The target is a response regulator from Mesorhizobium, or possibly one domain of it. The site examined was a patch of helix, strand and loop surface, and the binder was a 121-residue nanobody.

Target sequence: MGVEKQTVLVLEDEVLISMDVEEALIEAGFHVAALRSCVDAAAFLADHRPDAAVLDVRLTDGDCSAIARHLVDQGVPFVVHTGMISEGQDPVFLLGARVTKPAGATAIVDRVKALLTVA

Starting nanobody: QVQLQESGGGLEQPGGSLRLSCATSGVGVRIYGLGWYRQAPGKQRELVATFMLGGIIEYADFVEGRFTISRDNAKNTVYLQMNGLRPEDTAVYYCHAVVFDLVPDEFLQYWGQGTQVTVSS

A model of the two together, with the target as the first chain:
Amino acid sequence: MGVEKQTVLVLEDEVLISMDVEEALIEAGFHVAALRSCVDAAAFLADHRPDAAVLDVRLTDGDCSAIARHLVDQGVPFVVHTGMISEGQDPVFLLGARVTKPAGATAIVDRVKALLTVA
Amino acid sequence: QVQLQESGGGLEQPGGSLRLSCATSGVGVRIYGLGWYRQAPGKQRELVATFMLGGIIEYADFVEGRFTISRDNAKNTVYLQMNGLRPEDTAVYYCHAVVFDLVPDEFLQYWGQGTQVTVSS
Repeated sequence: MGVEKQTVLVLEDEVLISMDVEEALIEAGFHVAALRSCVDAAAFLADHRPDAAVLDVRLTDGDCSAIARHLVDQGVPFVVHTGMISEGQDPVFLLGARVTKPAGATAIVDRVKALLTVA
Repeated sequence: QVQLQESGGGLEQPGGSLRLSCATSGVGVRIYGLGWYRQAPGKQRELVATFMLGGIIEYADFVEGRFTISRDNAKNTVYLQMNGLRPEDTAVYYCHAVVFDLVPDEFLQYWGQGTQVTVSS
């Protein structure tokens, strides 16, 4: 009987950042679905429910407010990895734990672990 | 509409304590986030503590275990117990809510008017 790994969706279009976060999460014992666009994330969420997510607010194909809204509807906690949250961004991102760039991958992993720990 | 009414601010000495309260009221909305931000003179508004999705609590790093957020759902009230106060905690403290409103089918945020906390130096 195997230990079930929790799945973390990582939505980040900067390749070096995505690789660092994914590697750190894998080393922490998570299965990672690393995706680079809102379209790909929407397709993933249609068939899967991750245990947590790491989101960038801005991607090449737009912001991820619709993805964050989907996660809220499913009760999936998330980390927002962002340079700066502006007043014009969708308030749904305020429902996630914030890790401000240029924070390293370790900070993101620590935050993901905290979101998945049941007190 | 959501209304947020803060109370409990005041003047305190270093090492002292204050308890902030925020009563919430509103019709036809679901509150998803409820918590506290602060703004010191000349600085940007920053998170202090908040309840998030699923009742998960986030504290800013500077809290360092000194503040505790809590709520009484029967009274629709959120509290911030502030212990070990320092002069750098001097700021206006704002109650903050993230809600979902079906018209216009969007997430919205609301702020209270703020309550002043002053810690003498």

Residues are numbered sequentially along each chain, without an antibody numbering scheme. The site included the target's helical Arg69, Val72, Pro91, Leu95 and Leu115, and its strand residues Ala97 and Arg98. All structures and binding effects came from computation rather than measurement. Each candidate carried nanobody mutations and was compared with the template, the best design up to that point.

## Candidate 1

Mutating leucine 53 to threonine and isoleucine 56 to phenylalanine, both in CDR2, was predicted to leave binding about the same. Leu53 had rested against the target's Val72 and Gly75, whereas threonine only grazed Val72. Phe56 traded the target's Leu115 for Pro77, Val118 and Ala119, so gains may have offset losses. The template was retained.

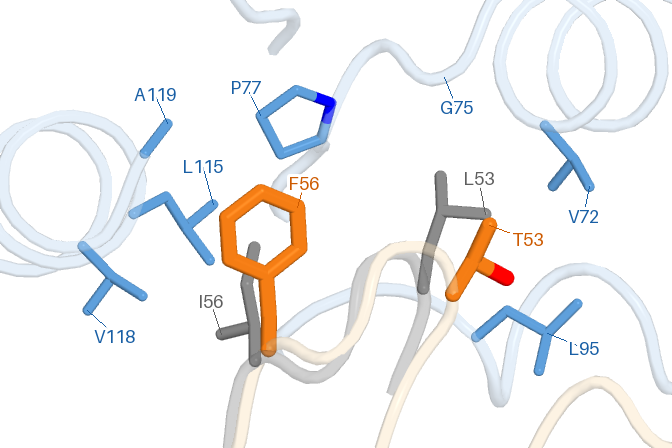
Leucine 53 to threonine and isoleucine 56 to phenylalanine near target Val72, Pro77 and Leu115, with old side chains gray, new ones orange and target residues blue. The close-ups each come from a single predicted structure, whose polar contacts are dashed; some don't hold up in repeat predictions, and the text doesn't count them.

## Candidate 2

Glycine 33 to leucine in CDR1, with glutamate 58 to isoleucine in CDR2, was expected to hurt binding severely. No reliable complex emerged, and both were dropped. Gly33 had lain just within reach of the target's Leu95, perhaps leaving little room for a side chain. Isoleucine also could not reproduce the hydrogen bond from Glu58 to the target's Arg98 backbone. Either could have been responsible.

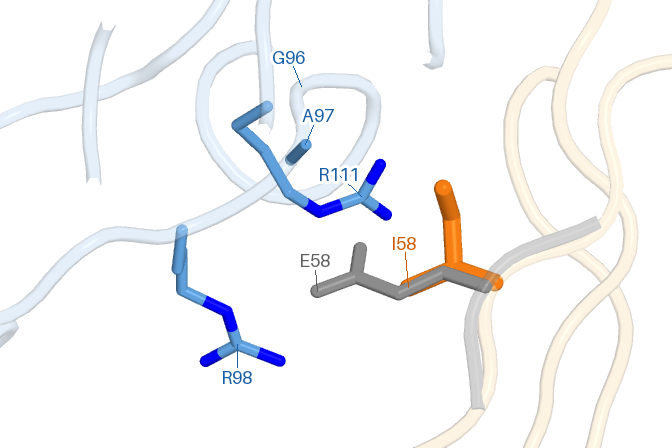
Glutamate 58 to isoleucine, overlaid on the template's pose, near target Ala97 and Arg98.

## Candidate 3

Glycine 33 to methionine and leucine 53 to serine were together predicted to impair binding greatly. The nanobody could not be placed with confidence, and the template stood. Both unplaceable candidates so far had enlarged Gly33, suggesting crowding near the target's Leu95, although neither isolated that mutation.

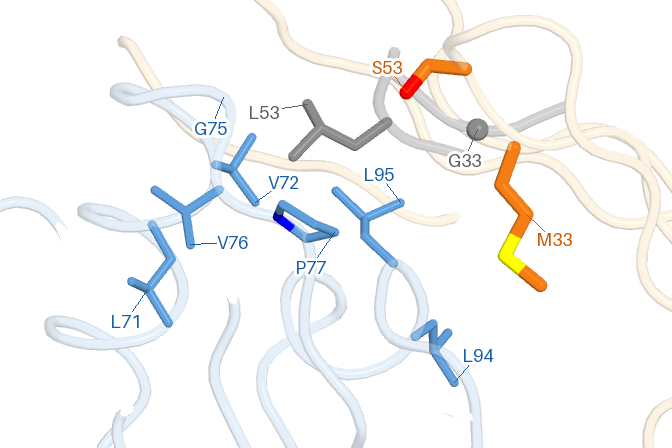
Leucine 53 to serine and glycine 33 to methionine, with target Val72, Gly75 and Leu95.

## Candidate 4

Glycine 55 to aspartate, in CDR2, was predicted to improve binding, and this candidate became the template. Neither residue touched the target consistently. The neighboring Ile56 gained contact with the target's Pro77, while Glu58 lost its hydrogen bond to Arg98 and the nanobody's Gln109 left Pro91. These changes did not clearly explain the gain.

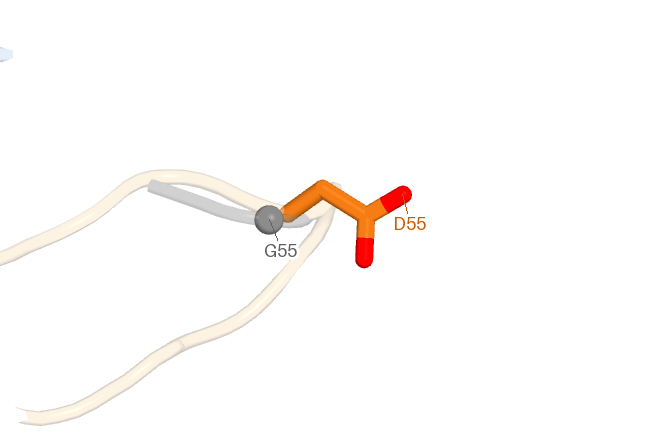
Glycine 55 to aspartate, with no target residue close enough to draw.

## Candidate 5

Valine 98 to tryptophan, in CDR3, was predicted to be very harmful and was discarded. The nanobody's Val98 had nestled against the target's Pro91, Leu94 and Leu95, and its replacement gave no dependable pose. The large indole ring probably could not fit where valine met this hydrophobic patch.

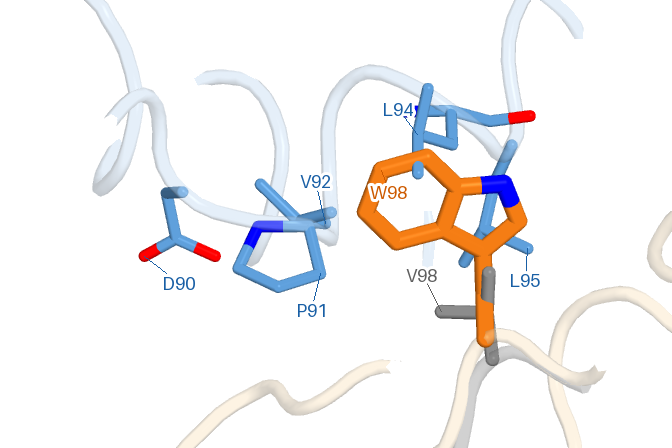
Valine 98 to tryptophan, overlaid on the template's pose, near target Pro91, Leu94 and Leu95.

## Candidate 6

Tyrosine 32 to isoleucine in CDR1 and leucine 53 to asparagine were predicted to be harmless together, but no better than the template, which stayed. Ile32 kept tyrosine's contact with the target's Leu95 but lost Val72. Asn53 replaced nonpolar packing with a hydrogen bond to the Val72 backbone, suggesting that this position could also accommodate a polar group.

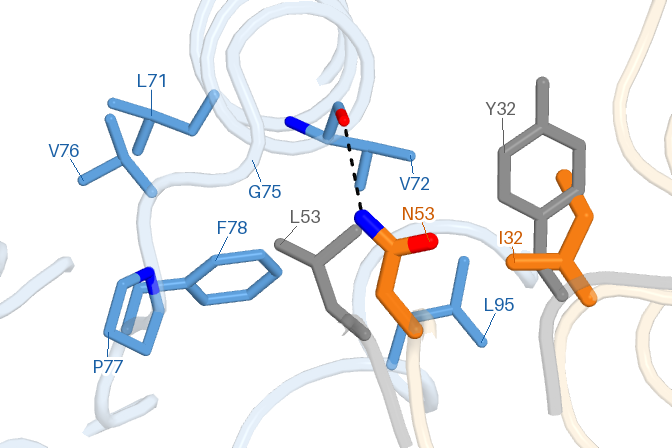
Leucine 53 to asparagine and tyrosine 32 to isoleucine, with target Val72, Gly75 and Leu95.

## Candidate 7

Methionine 52 to leucine and isoleucine 56 to asparagine, both in CDR2, were expected to help binding, and both entered the template. Like methionine, Leu52 covered the target's Leu95, Gly96 and Ala97. Asn56 kept Leu115 but released Pro77.

Nearby, the nanobody's Leu53 formed a main-chain hydrogen bond with the Leu95 backbone. Glu58 regained its bond to the Arg98 backbone and formed a salt bridge with that arginine. The pair may have seated CDR2 better, although neither mutation could be credited alone.

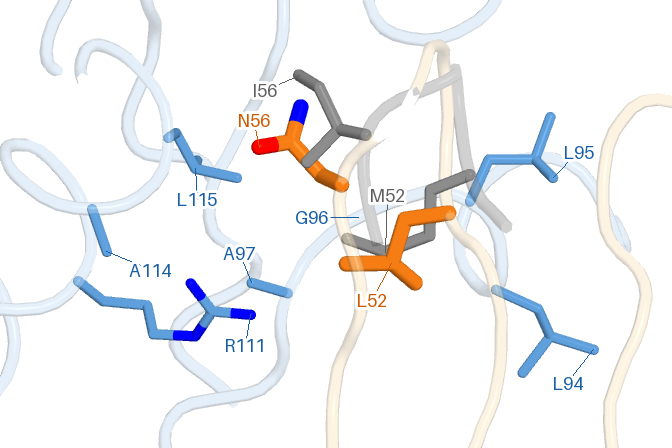
Methionine 52 to leucine and isoleucine 56 to asparagine, with target Leu95, Gly96, Ala97 and Leu115.

## Candidate 8

In CDR3, phenylalanine 100 to leucine and proline 104 to leucine were predicted to improve binding, and both were carried forward. Phe100 had leaned on the target's Arg69, but neither new leucine made a lasting contact. The nanobody's Phe107 regained the target's Pro91, lost in the previous candidate, and left Val72. The contacts offered no clear explanation, though the loop's shape may have changed.

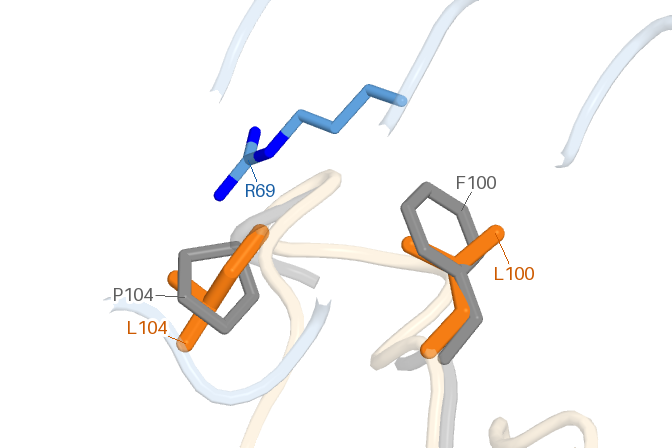
Phenylalanine 100 to leucine and proline 104 to leucine, with target Arg69.

## Candidate 9

Tyrosine 32 to glutamate, combined with phenylalanine 107 to tryptophan in CDR3, was expected neither to help nor to hurt, and was not adopted. Glu32 kept the target's Leu95 but lost Val72. Trp107 preserved phenylalanine's contacts with Arg69, Pro91, Val92 and Leu95 and extended to Val72, possibly compensating. This position evidently had room for a larger aromatic ring.

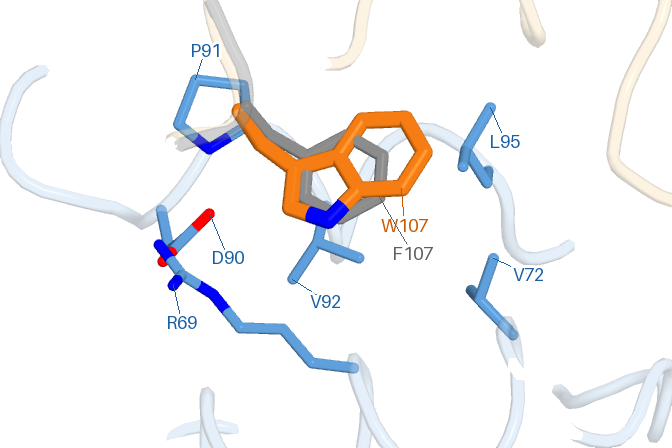
Phenylalanine 107 to tryptophan, with target Arg69, Val72, Pro91, Val92 and Leu95.

## Candidate 10

Aspartate 105 to glutamate, in CDR3, was predicted to be neutral, so the template was unchanged. Both residues hydrogen-bonded to the target's Arg69 through their own backbone, which likely made side-chain length unimportant.

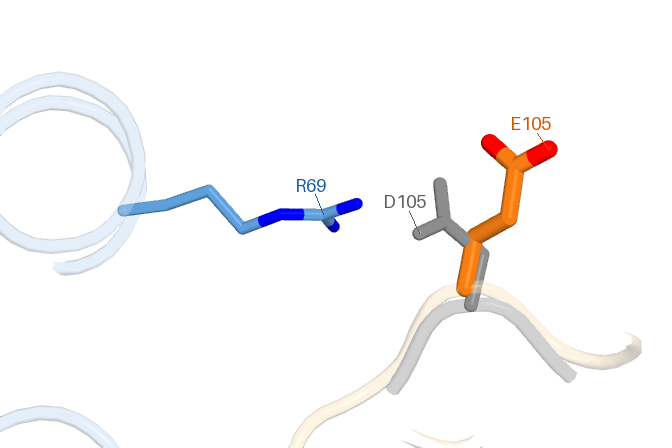
Aspartate 105 to glutamate beside target Arg69.

## Candidate 11

Leucine 52 to threonine with valine 98 to tryptophan was predicted to impair binding severely and was rejected. No credible arrangement of the complex was found. Because Trp98 alone had already had this effect, little could be inferred about threonine's fit against the target's Leu95, Gly96 and Ala97.

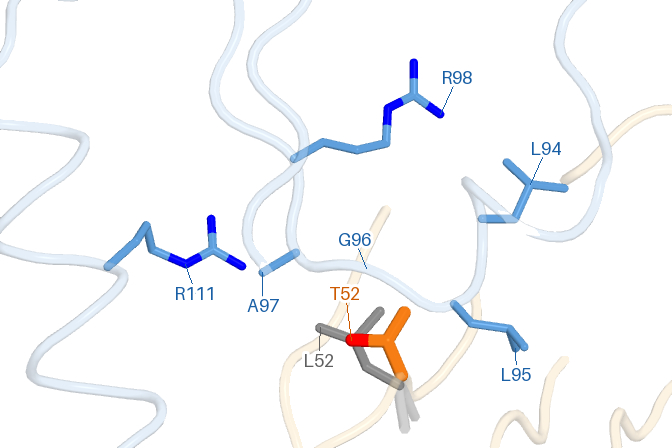
Leucine 52 to threonine, with target Leu95, Gly96 and Ala97.

## Candidate 12

Leucine 52 to asparagine, with leucine 108 to valine in CDR3, was expected to hurt binding, and the template was kept. Asn52 touched the target's Leu95 but no longer Gly96 or Ala97, and the adjacent Leu53 moved from the target's Gly75 to Phe78. Either residue at position 108 only brushed Pro91, making lost nonpolar coverage at position 52 the likelier cause.

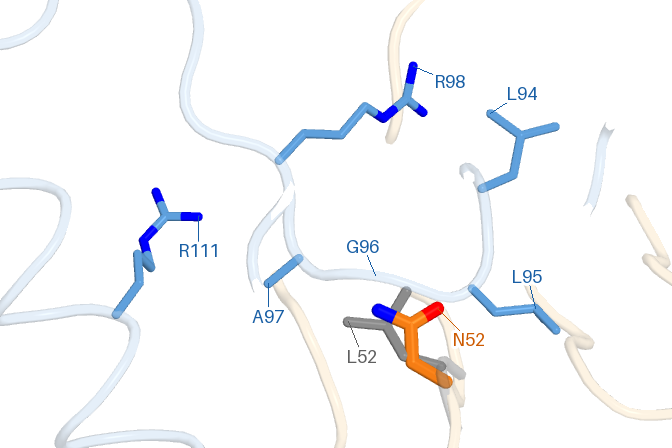
Leucine 52 to asparagine, with target Leu95, Gly96 and Ala97.

## Candidate 13

Reversing a charge, by mutating glutamate 58 to arginine, was predicted to be very harmful, and the candidate was set aside. The salt bridge and hydrogen bond with the target's Arg98 disappeared, and the nanobody shifted, plausibly because like charges now repelled.

Arg58 instead bonded to the backbone of the target's Leu95 and Gly96 and lay against Ala97, while the nanobody's Asp61 paired with Arg111. These gains apparently did not make up for the losses, which included Leu52 leaving Gly96 and Ala97, and Leu53 leaving Val72.

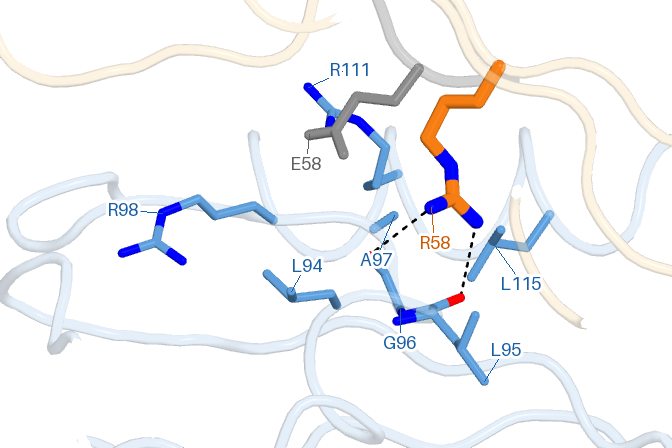
Glutamate 58 to arginine, with target Leu95, Gly96, Ala97, Arg98 and Arg111.

## Candidate 14

Leucine 52 to alanine was predicted to impair binding and was not kept. Like asparagine, alanine retained only the target's Leu95, and the neighboring Leu53 again moved from Gly75 to Phe78. This single mutation supported the inference that position 52 needed enough nonpolar bulk to reach Gly96 and Ala97.

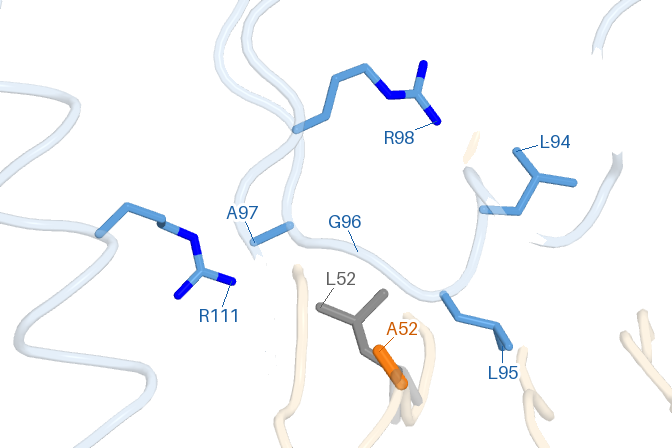
Leucine 52 to alanine, with target Leu95, Gly96 and Ala97.

## Candidate 15

Leucine 53 to isoleucine was expected to make little difference, and the template remained. Isoleucine preserved the contacts with the target's Val72 and Gly75 and the main-chain bond to Leu95. It also lay against Leu95, with no evident benefit.

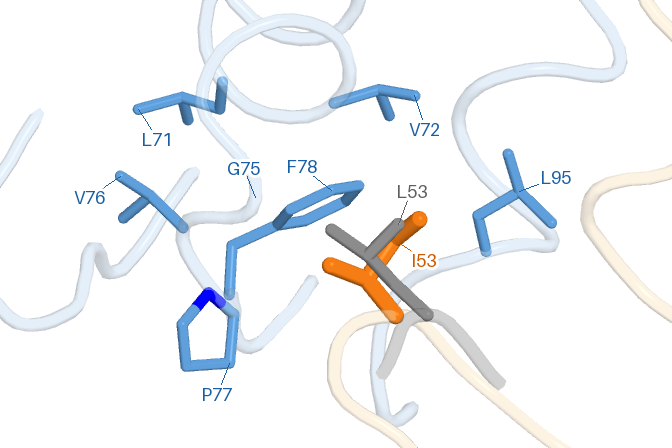
Leucine 53 to isoleucine, with target Val72, Gly75 and Leu95.

## Candidate 16

Leucine 52 to glutamate and phenylalanine 107 to valine were together expected to hurt binding badly, and neither was adopted. Glu52 formed a salt bridge with the target's Arg98 and kept Ala97 but lost Leu95 and Gly96, and the main-chain bond from the nanobody's Leu53 broke. Val107 held Pro91 and Val92 but lost Arg69 and Leu95. Both mutations withdrew nonpolar contact from Leu95, so either may have contributed.

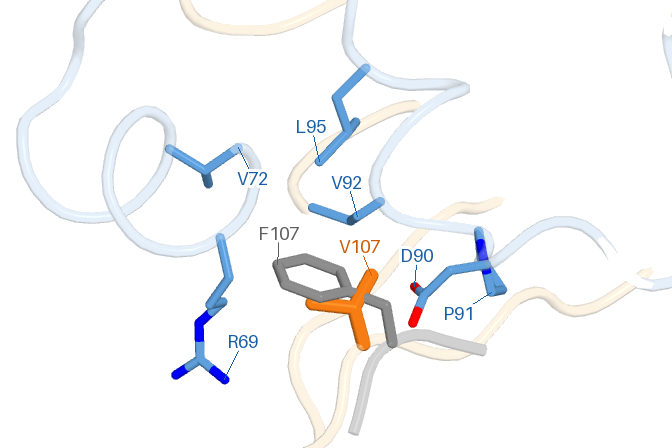
Phenylalanine 107 to valine, with target Arg69, Pro91, Val92 and Leu95.

## Final design

Candidate 8 was the best overall, with a confidently modeled interface and predicted binding far better than the starting nanobody's. It combined methionine 52 to leucine, glycine 55 to aspartate, isoleucine 56 to asparagine, phenylalanine 100 to leucine and proline 104 to leucine.

Final sequence: QVQLQESGGGLEQPGGSLRLSCATSGVGVRIYGLGWYRQAPGKQRELVATFLLGDNIEYADFVEGRFTISRDNAKNTVYLQMNGLRPEDTAVYYCHAVVLDLVLDEFLQYWGQGTQVTVSS

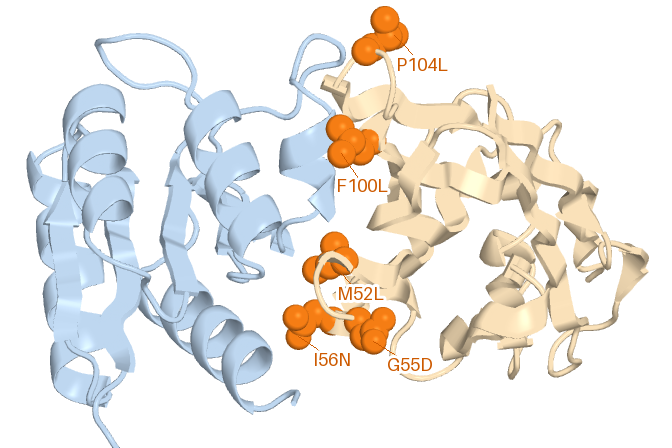
The final complex, with the target pale blue, the nanobody pale orange and side chains that differ from the start as orange spheres.

The predictions favored hydrophobic coverage around the target's Leu95. In the nanobody, this meant a leucine-sized nonpolar residue at position 52, the compact valine at 98 and an aromatic ring at 107. They also favored glutamate at 58, which joined framework Tyr37 in engaging the target's Arg98. Backbone hydrogen bonds from nanobody positions 53 and 105 to the target's Leu95 and Arg69 added further anchoring. Positions 32, 53 and 56 tolerated varied side chains, mostly in paired mutations, while Asp55, Leu100 and Leu104 accompanied gains without steady target contact.

The predictions argued against tryptophan at nanobody position 98, arginine at 58, and small or polar residues at 52. With less certainty, because these mutations were never isolated, they also disfavored enlarging Gly33 or shrinking Phe107.